# Side-chain recognition between a minibinder and an ABM domain-containing protein

The target is an ABM domain-containing protein from Actinomycetes.

Target sequence: MAFGFVAFHYPAPEHVEEFVGQCHQVAEAARSQPGFLSVGVWVTPDGEAVVTTGAYESEETFRAAAEVARELGATPEGLSDLEVRPRQVHFLRSR

Starting minibinder: SPEVLKAFPAAPKVMFEFLKGGKVPKEIVAEAKKLRDFFKKQPGYMAKKSVEAFERHLKAQAQ

Co-folded model of the target and the binder:
């Protein structure tokens, strides 16, 4: 059963492009990880939210990839200074 | 930065080998040392965290 997430981030308007660039760095770290299926970086048409998605073959492979990312500082904690509203994260399972 | 991006297929692959446990092959240890030295020359949060992580894992492998 595939495991994924969708996260809504609300950076300050002047930081959106910087935030997007950093999201792509995190996304590139994910591509090399065991069980990787997909990653995406999106901006809503009104420009207010940066949306990130990810999917892995299992919750186990997701958690292993998240641990690698944490070790390398490729996590939302390193980006929180750019965000002005609480982020919203939803974890997902395939059907 | 462009320099940090150049490390981003290699650094996550190498870090995974340390985190999965057991003895890490010599060639992976050597690559980790190159990545650590690369990140020491880079500014920023991710570079600092990467140096700290690789130094910790390299020390553990050397016992």
């Amino acid at each position: 059963m595939a495991f994924g997430f969708v996260a809504f981030h609300y950076p300050a308007p002047e930081h959106v492009e910087e935030f997007v660039g950093q999201c792509h760095q995190v996304a590139e770290a994910a591509r090399s990880q065991p069980g990787f299926l997909s990653v995406g970086v999106w901006v809503t048409p009104d420009g207010e939210a940066v949306v990130t998605t990810g999917a892995y073959e299992s919750e186990e492979t997701f958690r292993a990839a998240a641990e690698v990312a944490r070790e390398l500082g490729a996590t939302p904690e390193g980006l929180s200074d750019l965000e002005v509203r609480p982020r919203q994260v939803h974890f997902l399972r395939s059907r | 930065s462009p320099e940090v991006l150049k490390a981003f297929p290699a650094a996550p692959k190498v870090m995974f080998e340390f985190l999965k446990g057991g003895k890490v092959p010599k060639e992976i240890v050597a690559e980790a040392k190159k990545l650590r030295d690369f990140f020491k020359k880079q500014p920023g949060y991710m570079a600092k965290k990467s140096v700290e992580a690789f130094e910790r894992h390299l020390k553990a492998q050397a016992q």

All structures here are computed models of binder and target, and all outcomes are predictions, not measurements.

## 1. p.Lys13Tyr + p.Phe16Leu

In predicted binding, p.Lys13Tyr + p.Phe16Leu makes the binder far inferior to the starting design. In the binder's first helix, Lys13 originally rests against target Ser32, and Phe16 against target Pro34 and Val68. The variant has no reliable placement. Leucine may cover that nonpolar patch less well than a ring, but either swap could be responsible.

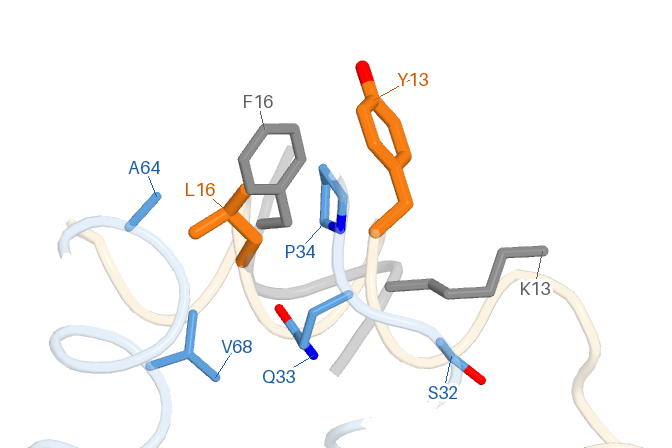
The p.Lys13Tyr + p.Phe16Leu swaps, with old side chains gray, new ones orange, and target residues, including Ser32, Pro34 and Val68, blue. These views use one predicted model apiece and draw its polar contacts as dashes; the text follows the consensus of the predictions, so the two can differ.

## 2. p.Phe8Leu

The p.Phe8Leu variant is predicted to perform better against the target than the starting design. Binder Phe8, in helix 1, only grazes target Gln25 and Ala29, whereas leucine settles against Gln25 and Glu28. The smaller, branched side chain may fit their methylene groups better in this setting. The swap is carried forward.

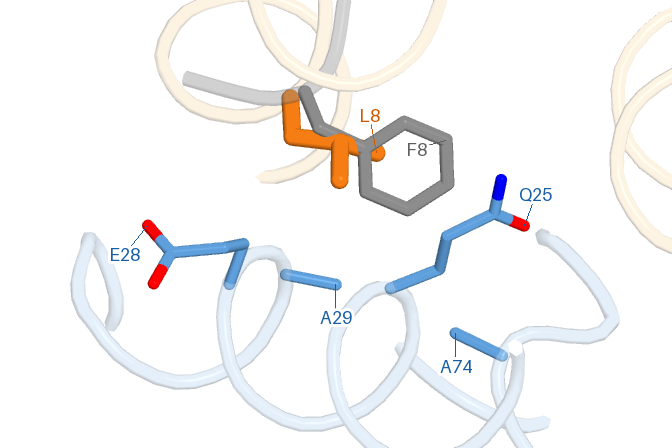
The p.Phe8Leu swap beside target Gln25, Glu28 and Ala29.

## 3. p.Met15Glu

With p.Met15Glu present, the binder's hold is expected to loosen greatly relative to the best design so far. Binder Met15 lies against target Val68, Glu71 and Leu72, and with glutamate no dependable complex emerges. A carboxylate is probably costly to bury beside two hydrophobic residues and another acid.

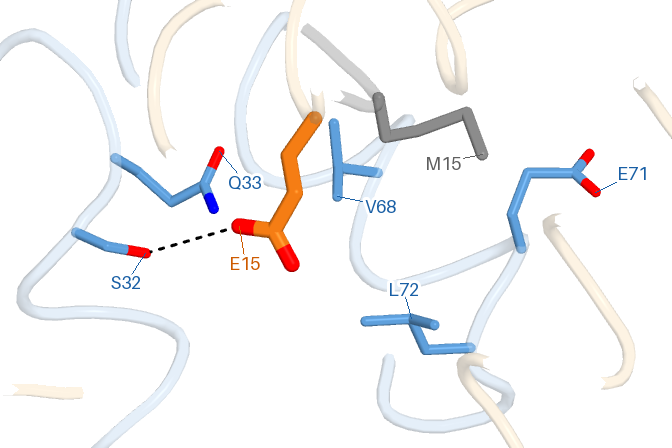
The p.Met15Glu swap near target Val68, Glu71 and Leu72.

## 4. p.Leu5Lys + p.Ala53Val

The predictions make p.Leu5Lys + p.Ala53Val a heavy loser against the best design so far. Binder Leu5 had contacted target Gln25 and Glu28, while binder Ala53, in helix 3, had met target Glu71. The variant cannot be placed with confidence. Lysine may sacrifice nonpolar packing, or valine may crowd its site and weaken the helix.

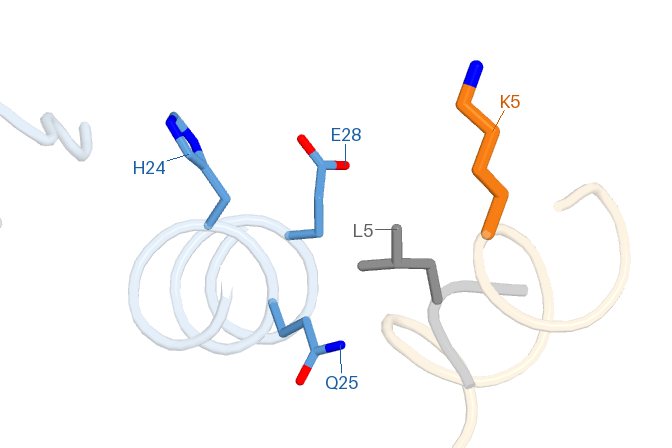
The p.Leu5Lys swap beside target His24, Gln25 and Glu28.

## 5. p.Pro9Asn + p.Lys49Trp

In modelled binding, p.Pro9Asn + p.Lys49Trp leaves the binder inferior to the best design so far. Binder Asn9 makes a backbone hydrogen bond with target Ser32, which proline only brushed. Binder Trp49 keeps lysine's contact with target Gly73, adds Leu72, and hydrogen-bonds to the backbone of Arg70 and Glu71. However, binder Leu5 loses target Gln25 and binder Tyr45 loses its packing against Gly73, so the gains may disturb the wider fit.

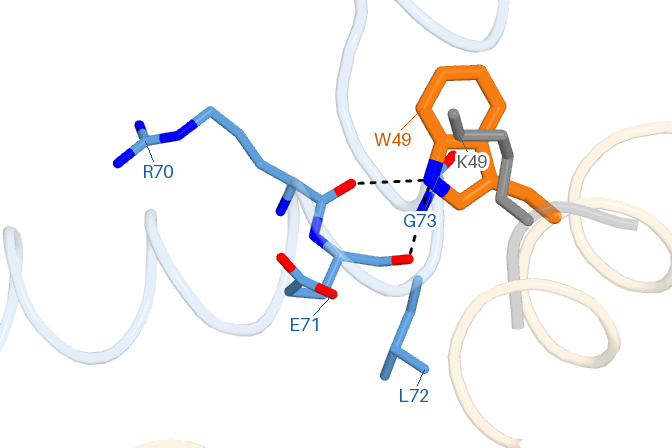
The p.Lys49Trp swap alongside target Arg70, Glu71, Leu72 and Gly73.

## 6. p.Glu55Asp

The p.Glu55Asp variant is computed to perform worse than the best design so far. Neither acid makes lasting contact with the target. Yet binder Met46 loses target Gly73, and binder Ser50 and Phe54 lose their interactions with target Leu72. Aspartate favors helices less than glutamate does, so it may unsettle helix 3.

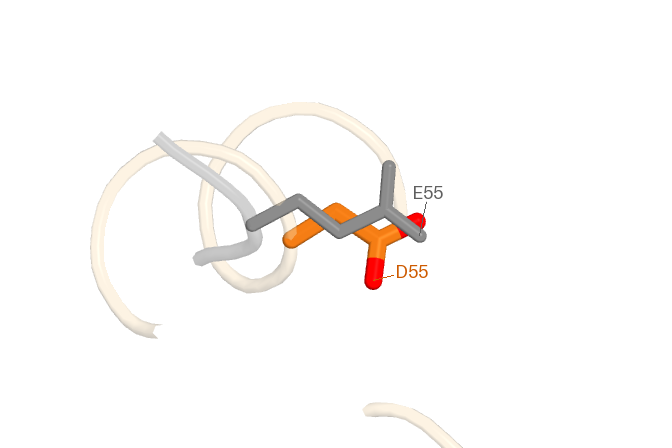
The p.Glu55Asp swap, with no target residue near enough to draw.

## 7. p.His57Asn

Once p.His57Asn is present, the predicted hold becomes much looser than that of the best design so far. Both histidine and asparagine hydrogen-bond to target Glu71 from helix 3. The only loss is distant, between binder Leu5 and target Gln25, and the contacts do not explain so large a decline.

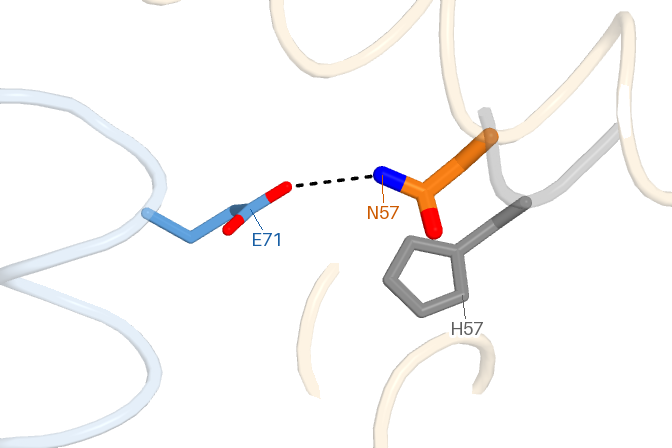
The p.His57Asn swap next to target Glu71.

## 8. p.Ala11Trp

For predicted binding, p.Ala11Trp loses to the best design so far by a wide margin. Binder Ala11 sits just within reach of target Leu72, and the tryptophan variant finds no convincing bound arrangement. A light contact need not mean spare room: the indole probably does not fit.

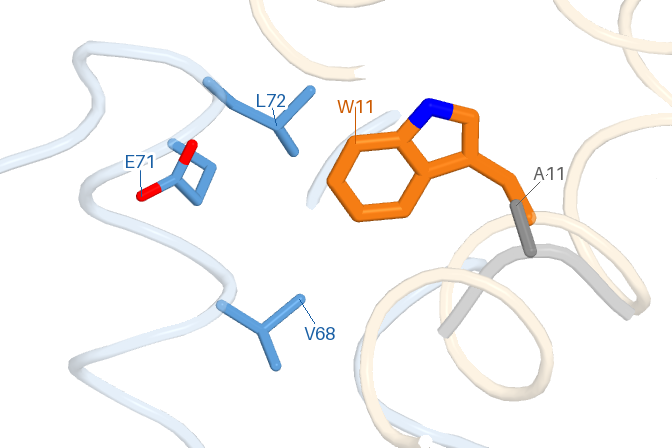
The p.Ala11Trp swap near target Val68, Glu71 and Leu72.

## 9. p.Phe16Tyr

In computed binding, p.Phe16Tyr puts the binder on par with the best design so far. Either ring lies against target Pro34 and Val68, suggesting that the aromatic surface does the work and the hydroxyl adds little. The binder keeps Phe16.

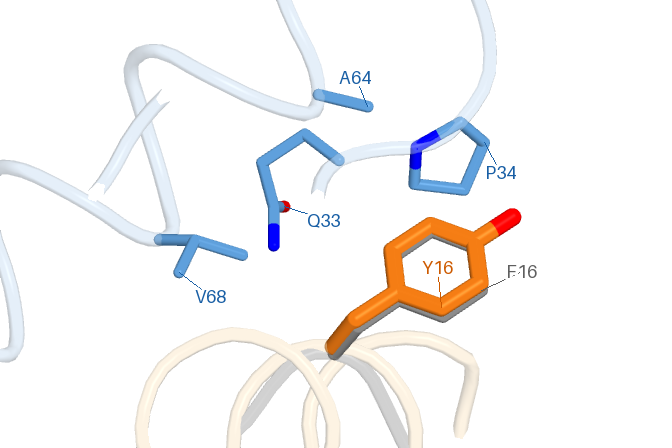
The p.Phe16Tyr swap among target Gln33, Pro34, Ala64 and Val68.

## 10. p.Lys13Tyr + p.Ser50Phe

The p.Lys13Tyr + p.Ser50Phe variant is predicted to perform far worse than the best design so far. Previously, binder Lys13 touched target Ser32, and binder Ser50 hydrogen-bonded to the backbone of target Leu72; now the binding geometry is uncertain. Phenylalanine replaces a small donor with bulk, but Tyr13 also appears in variant 1, so neither swap can be singled out.

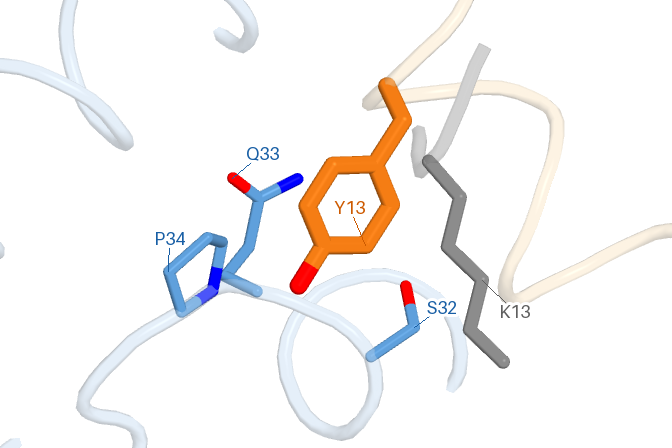
The p.Lys13Tyr swap beside target Ser32, Gln33 and Pro34.

## 11. p.Ala53Gly

With p.Ala53Gly, the binder's hold is expected to stay about level with the best design so far. Alanine's contact with target Glu71 fades to a glancing one, so the methyl group seems to contribute little. The swap is not retained.

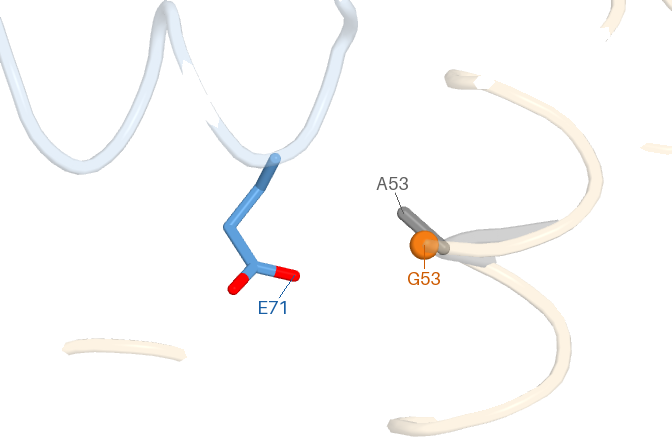
The p.Ala53Gly swap next to target Glu71.

## 12. p.Ala53Ser + p.Phe54Lys

The models mark p.Ala53Ser + p.Phe54Lys as a severe loss against the best design so far. Binder Ala53 and Phe54 had met target Glu71 and Leu72, respectively, and the variant yields no trustworthy complex. Since position 53 tolerates glycine, a charge beside the target's leucine is the likelier cause, although serine is not tested alone.

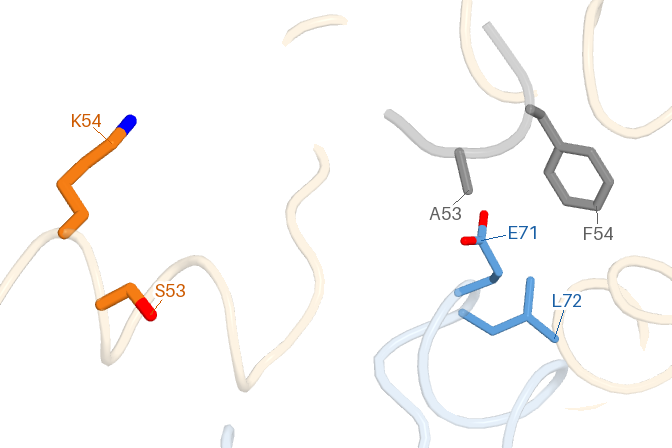
The p.Ala53Ser + p.Phe54Lys variant laid onto the earlier design's pose, beside target Glu71 and Leu72.

## 13. p.Pro9Leu + p.Pro12Gly

In predicted binding, p.Pro9Leu + p.Pro12Gly makes the binder superior to the best design so far. Where binder Pro9 skimmed target Ser32, leucine lies against Arg31 and Ser32 and makes a backbone hydrogen bond to the latter. Binder Gly12 gives up proline's packing against target Ala29 and Leu72 but keeps the backbone bond to Gln33.

Binder Lys13 gains a backbone bond to target Ser32, binder Met46 trades target Gly73 for Val26, and binder Ser50 and Phe54 release target Leu72. Removing two rigid prolines may let helix 1 settle around the target's Ser32, though the credit cannot be divided. Both swaps are carried forward.

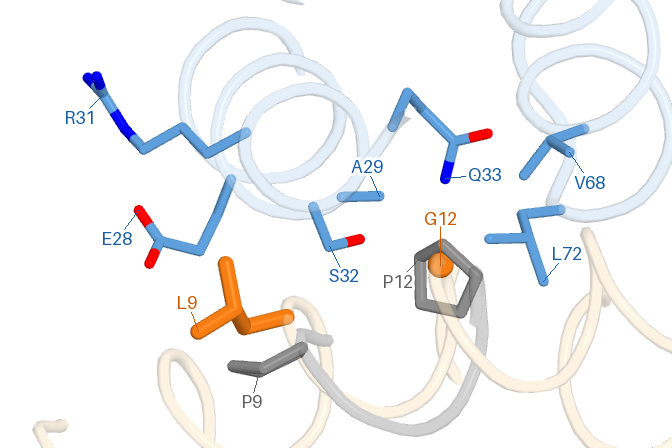
The p.Pro9Leu + p.Pro12Gly swaps near target Ala29, Arg31, Ser32, Gln33 and Leu72.

## 14. p.Met46Tyr + p.Lys49Ser

The p.Met46Tyr + p.Lys49Ser variant is modelled as performing far worse than the best design so far. Binder position 46 keeps target Val26 but exchanges Gln25 for Gln22 and Ala74. Binder position 49 leaves target Gly73 and hydrogen-bonds to the Leu72 backbone. Long, flexible side chains may suit this surface better, but the contacts alone do not explain the drop.

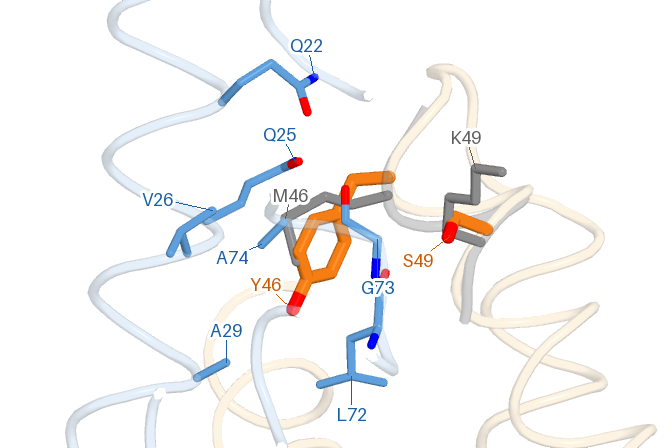
The p.Met46Tyr + p.Lys49Ser swaps near target Gln22, Val26, Leu72, Gly73 and Ala74.

## 15. p.Leu8Phe

Provided p.Leu8Phe is present, the hold is predicted to tighten relative to the best design so far. The restored phenylalanine keeps target Gln25 and drops Glu28, while binder Leu5 gains target His24 and binder Met46 gains target Gln22. This reverses variant 2, suggesting that the swaps at binder positions 9 and 12 have changed what fits at 8. Phe8 is carried forward.

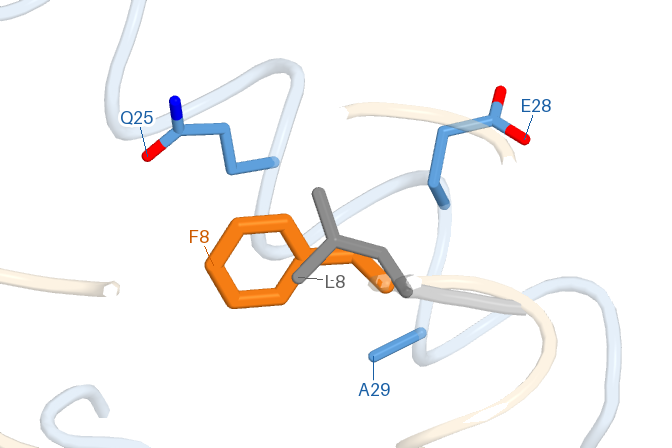
The p.Leu8Phe swap beside target Gln25, Glu28 and Ala29.

## 16. p.Met46Leu

The predictions rate p.Met46Leu as neutral against the best design so far. Binder Met46 spans target Gln22, Gln25, Val26, Leu72 and Gly73, while leucine retains only Gln22 and Gly73. New contacts from binder Met15 to target Leu72 and from binder Phe16 to target Val68 may compensate. Methionine stays.

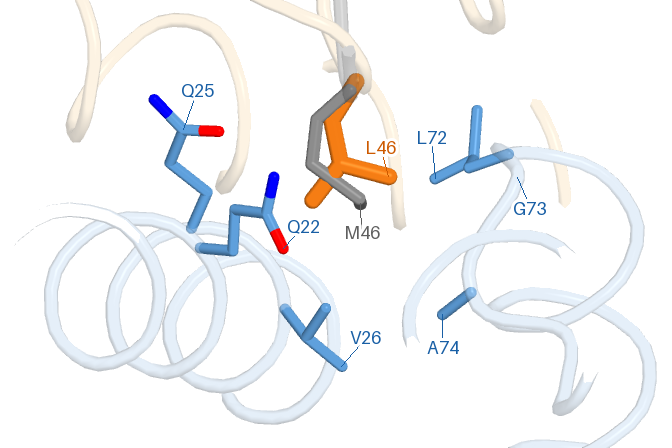
The p.Met46Leu swap among target Gln22, Gln25, Val26, Leu72 and Gly73.

## 17. p.Met15Ile

In expected binding, p.Met15Ile leaves the binder on par with the best design so far. Both side chains rest against target Val68 and Glu71. Considered alongside glutamate in variant 3, this suggests that nonpolar character matters more here than exact shape. The binder keeps Met15.

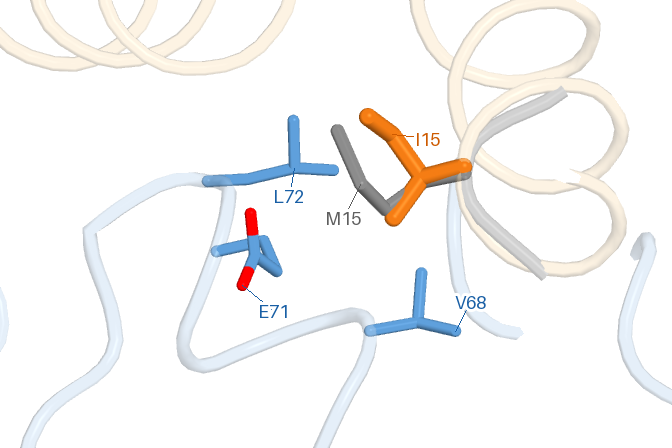
The p.Met15Ile swap near target Val68, Glu71 and Leu72.

## 18. p.Phe8Leu + p.Tyr45Lys

The p.Phe8Leu + p.Tyr45Lys variant is predicted to perform worse than the best design so far. Binder Leu8 regains target Glu28, but binder Leu5 loses target His24, and binder Met46 loses target Gln22 and Val26. Binder Lys45 forms a salt bridge with target Asp81, replacing tyrosine's packing and hydrogen bond at the Gly73 backbone. Variant 15 already favors Phe8 in this background, so the lysine's own effect is unclear.

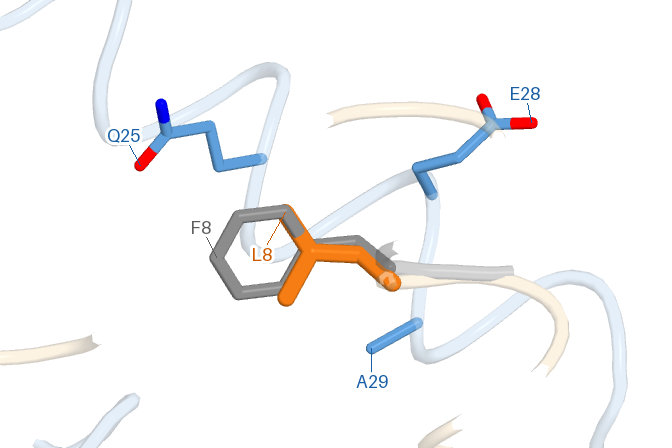
The p.Phe8Leu swap beside target Gln25, Glu28 and Ala29.

## The resulting design

Variant 15 is the overall best: SPEVLKAFLAAGKVMFEFLKGGKVPKEIVAEAKKLRDFFKKQPGYMAKKSVEAFERHLKAQAQ

It differs from the start only by p.Pro9Leu + p.Pro12Gly, yet is predicted to bind far better, with a confidently modelled interface.

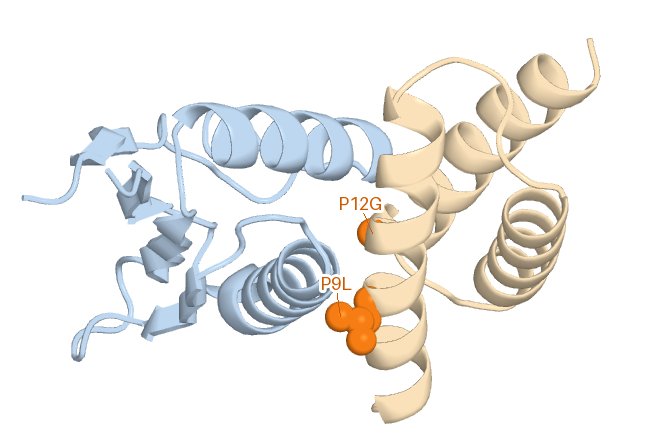
The final complex, with the target pale blue, the binder pale orange, and side chains that differ from the start as orange spheres.

## What this target wants from a binder

On binder helix 1, the predictions favor nonpolar side chains: Leu5 and Phe8 around target Gln25, Leu9 against target Arg31 and Ser32, and Met15 and the unvaried Leu19 against target Val68 and Glu71. Isoleucine also serves at 15, and either phenylalanine or tyrosine at 16 covers target Pro34. Binder Leu9 and Gly12 together are preferred to prolines and, with Lys13, make backbone hydrogen bonds to target Ser32 and Gln33. Position 8 favors leucine with the prolines and phenylalanine after their replacement.

On binder helix 3, the favored design sets Tyr45, Met46 and Lys49 against target Gly73, with leucine acceptable at 46. Target Glu71 is met by a small binder residue at 53, a salt bridge from Arg56 and a hydrogen bond from His57.

The predictions disfavor an acid at binder position 15, great bulk at 11, aspartate at 55 and asparagine at 57. Tyrosine at 13, phenylalanine at 50 and lysine at 5 or 54 are suspect, though seen only in paired swaps. A new hydrogen bond or salt bridge does not by itself secure better predicted binding.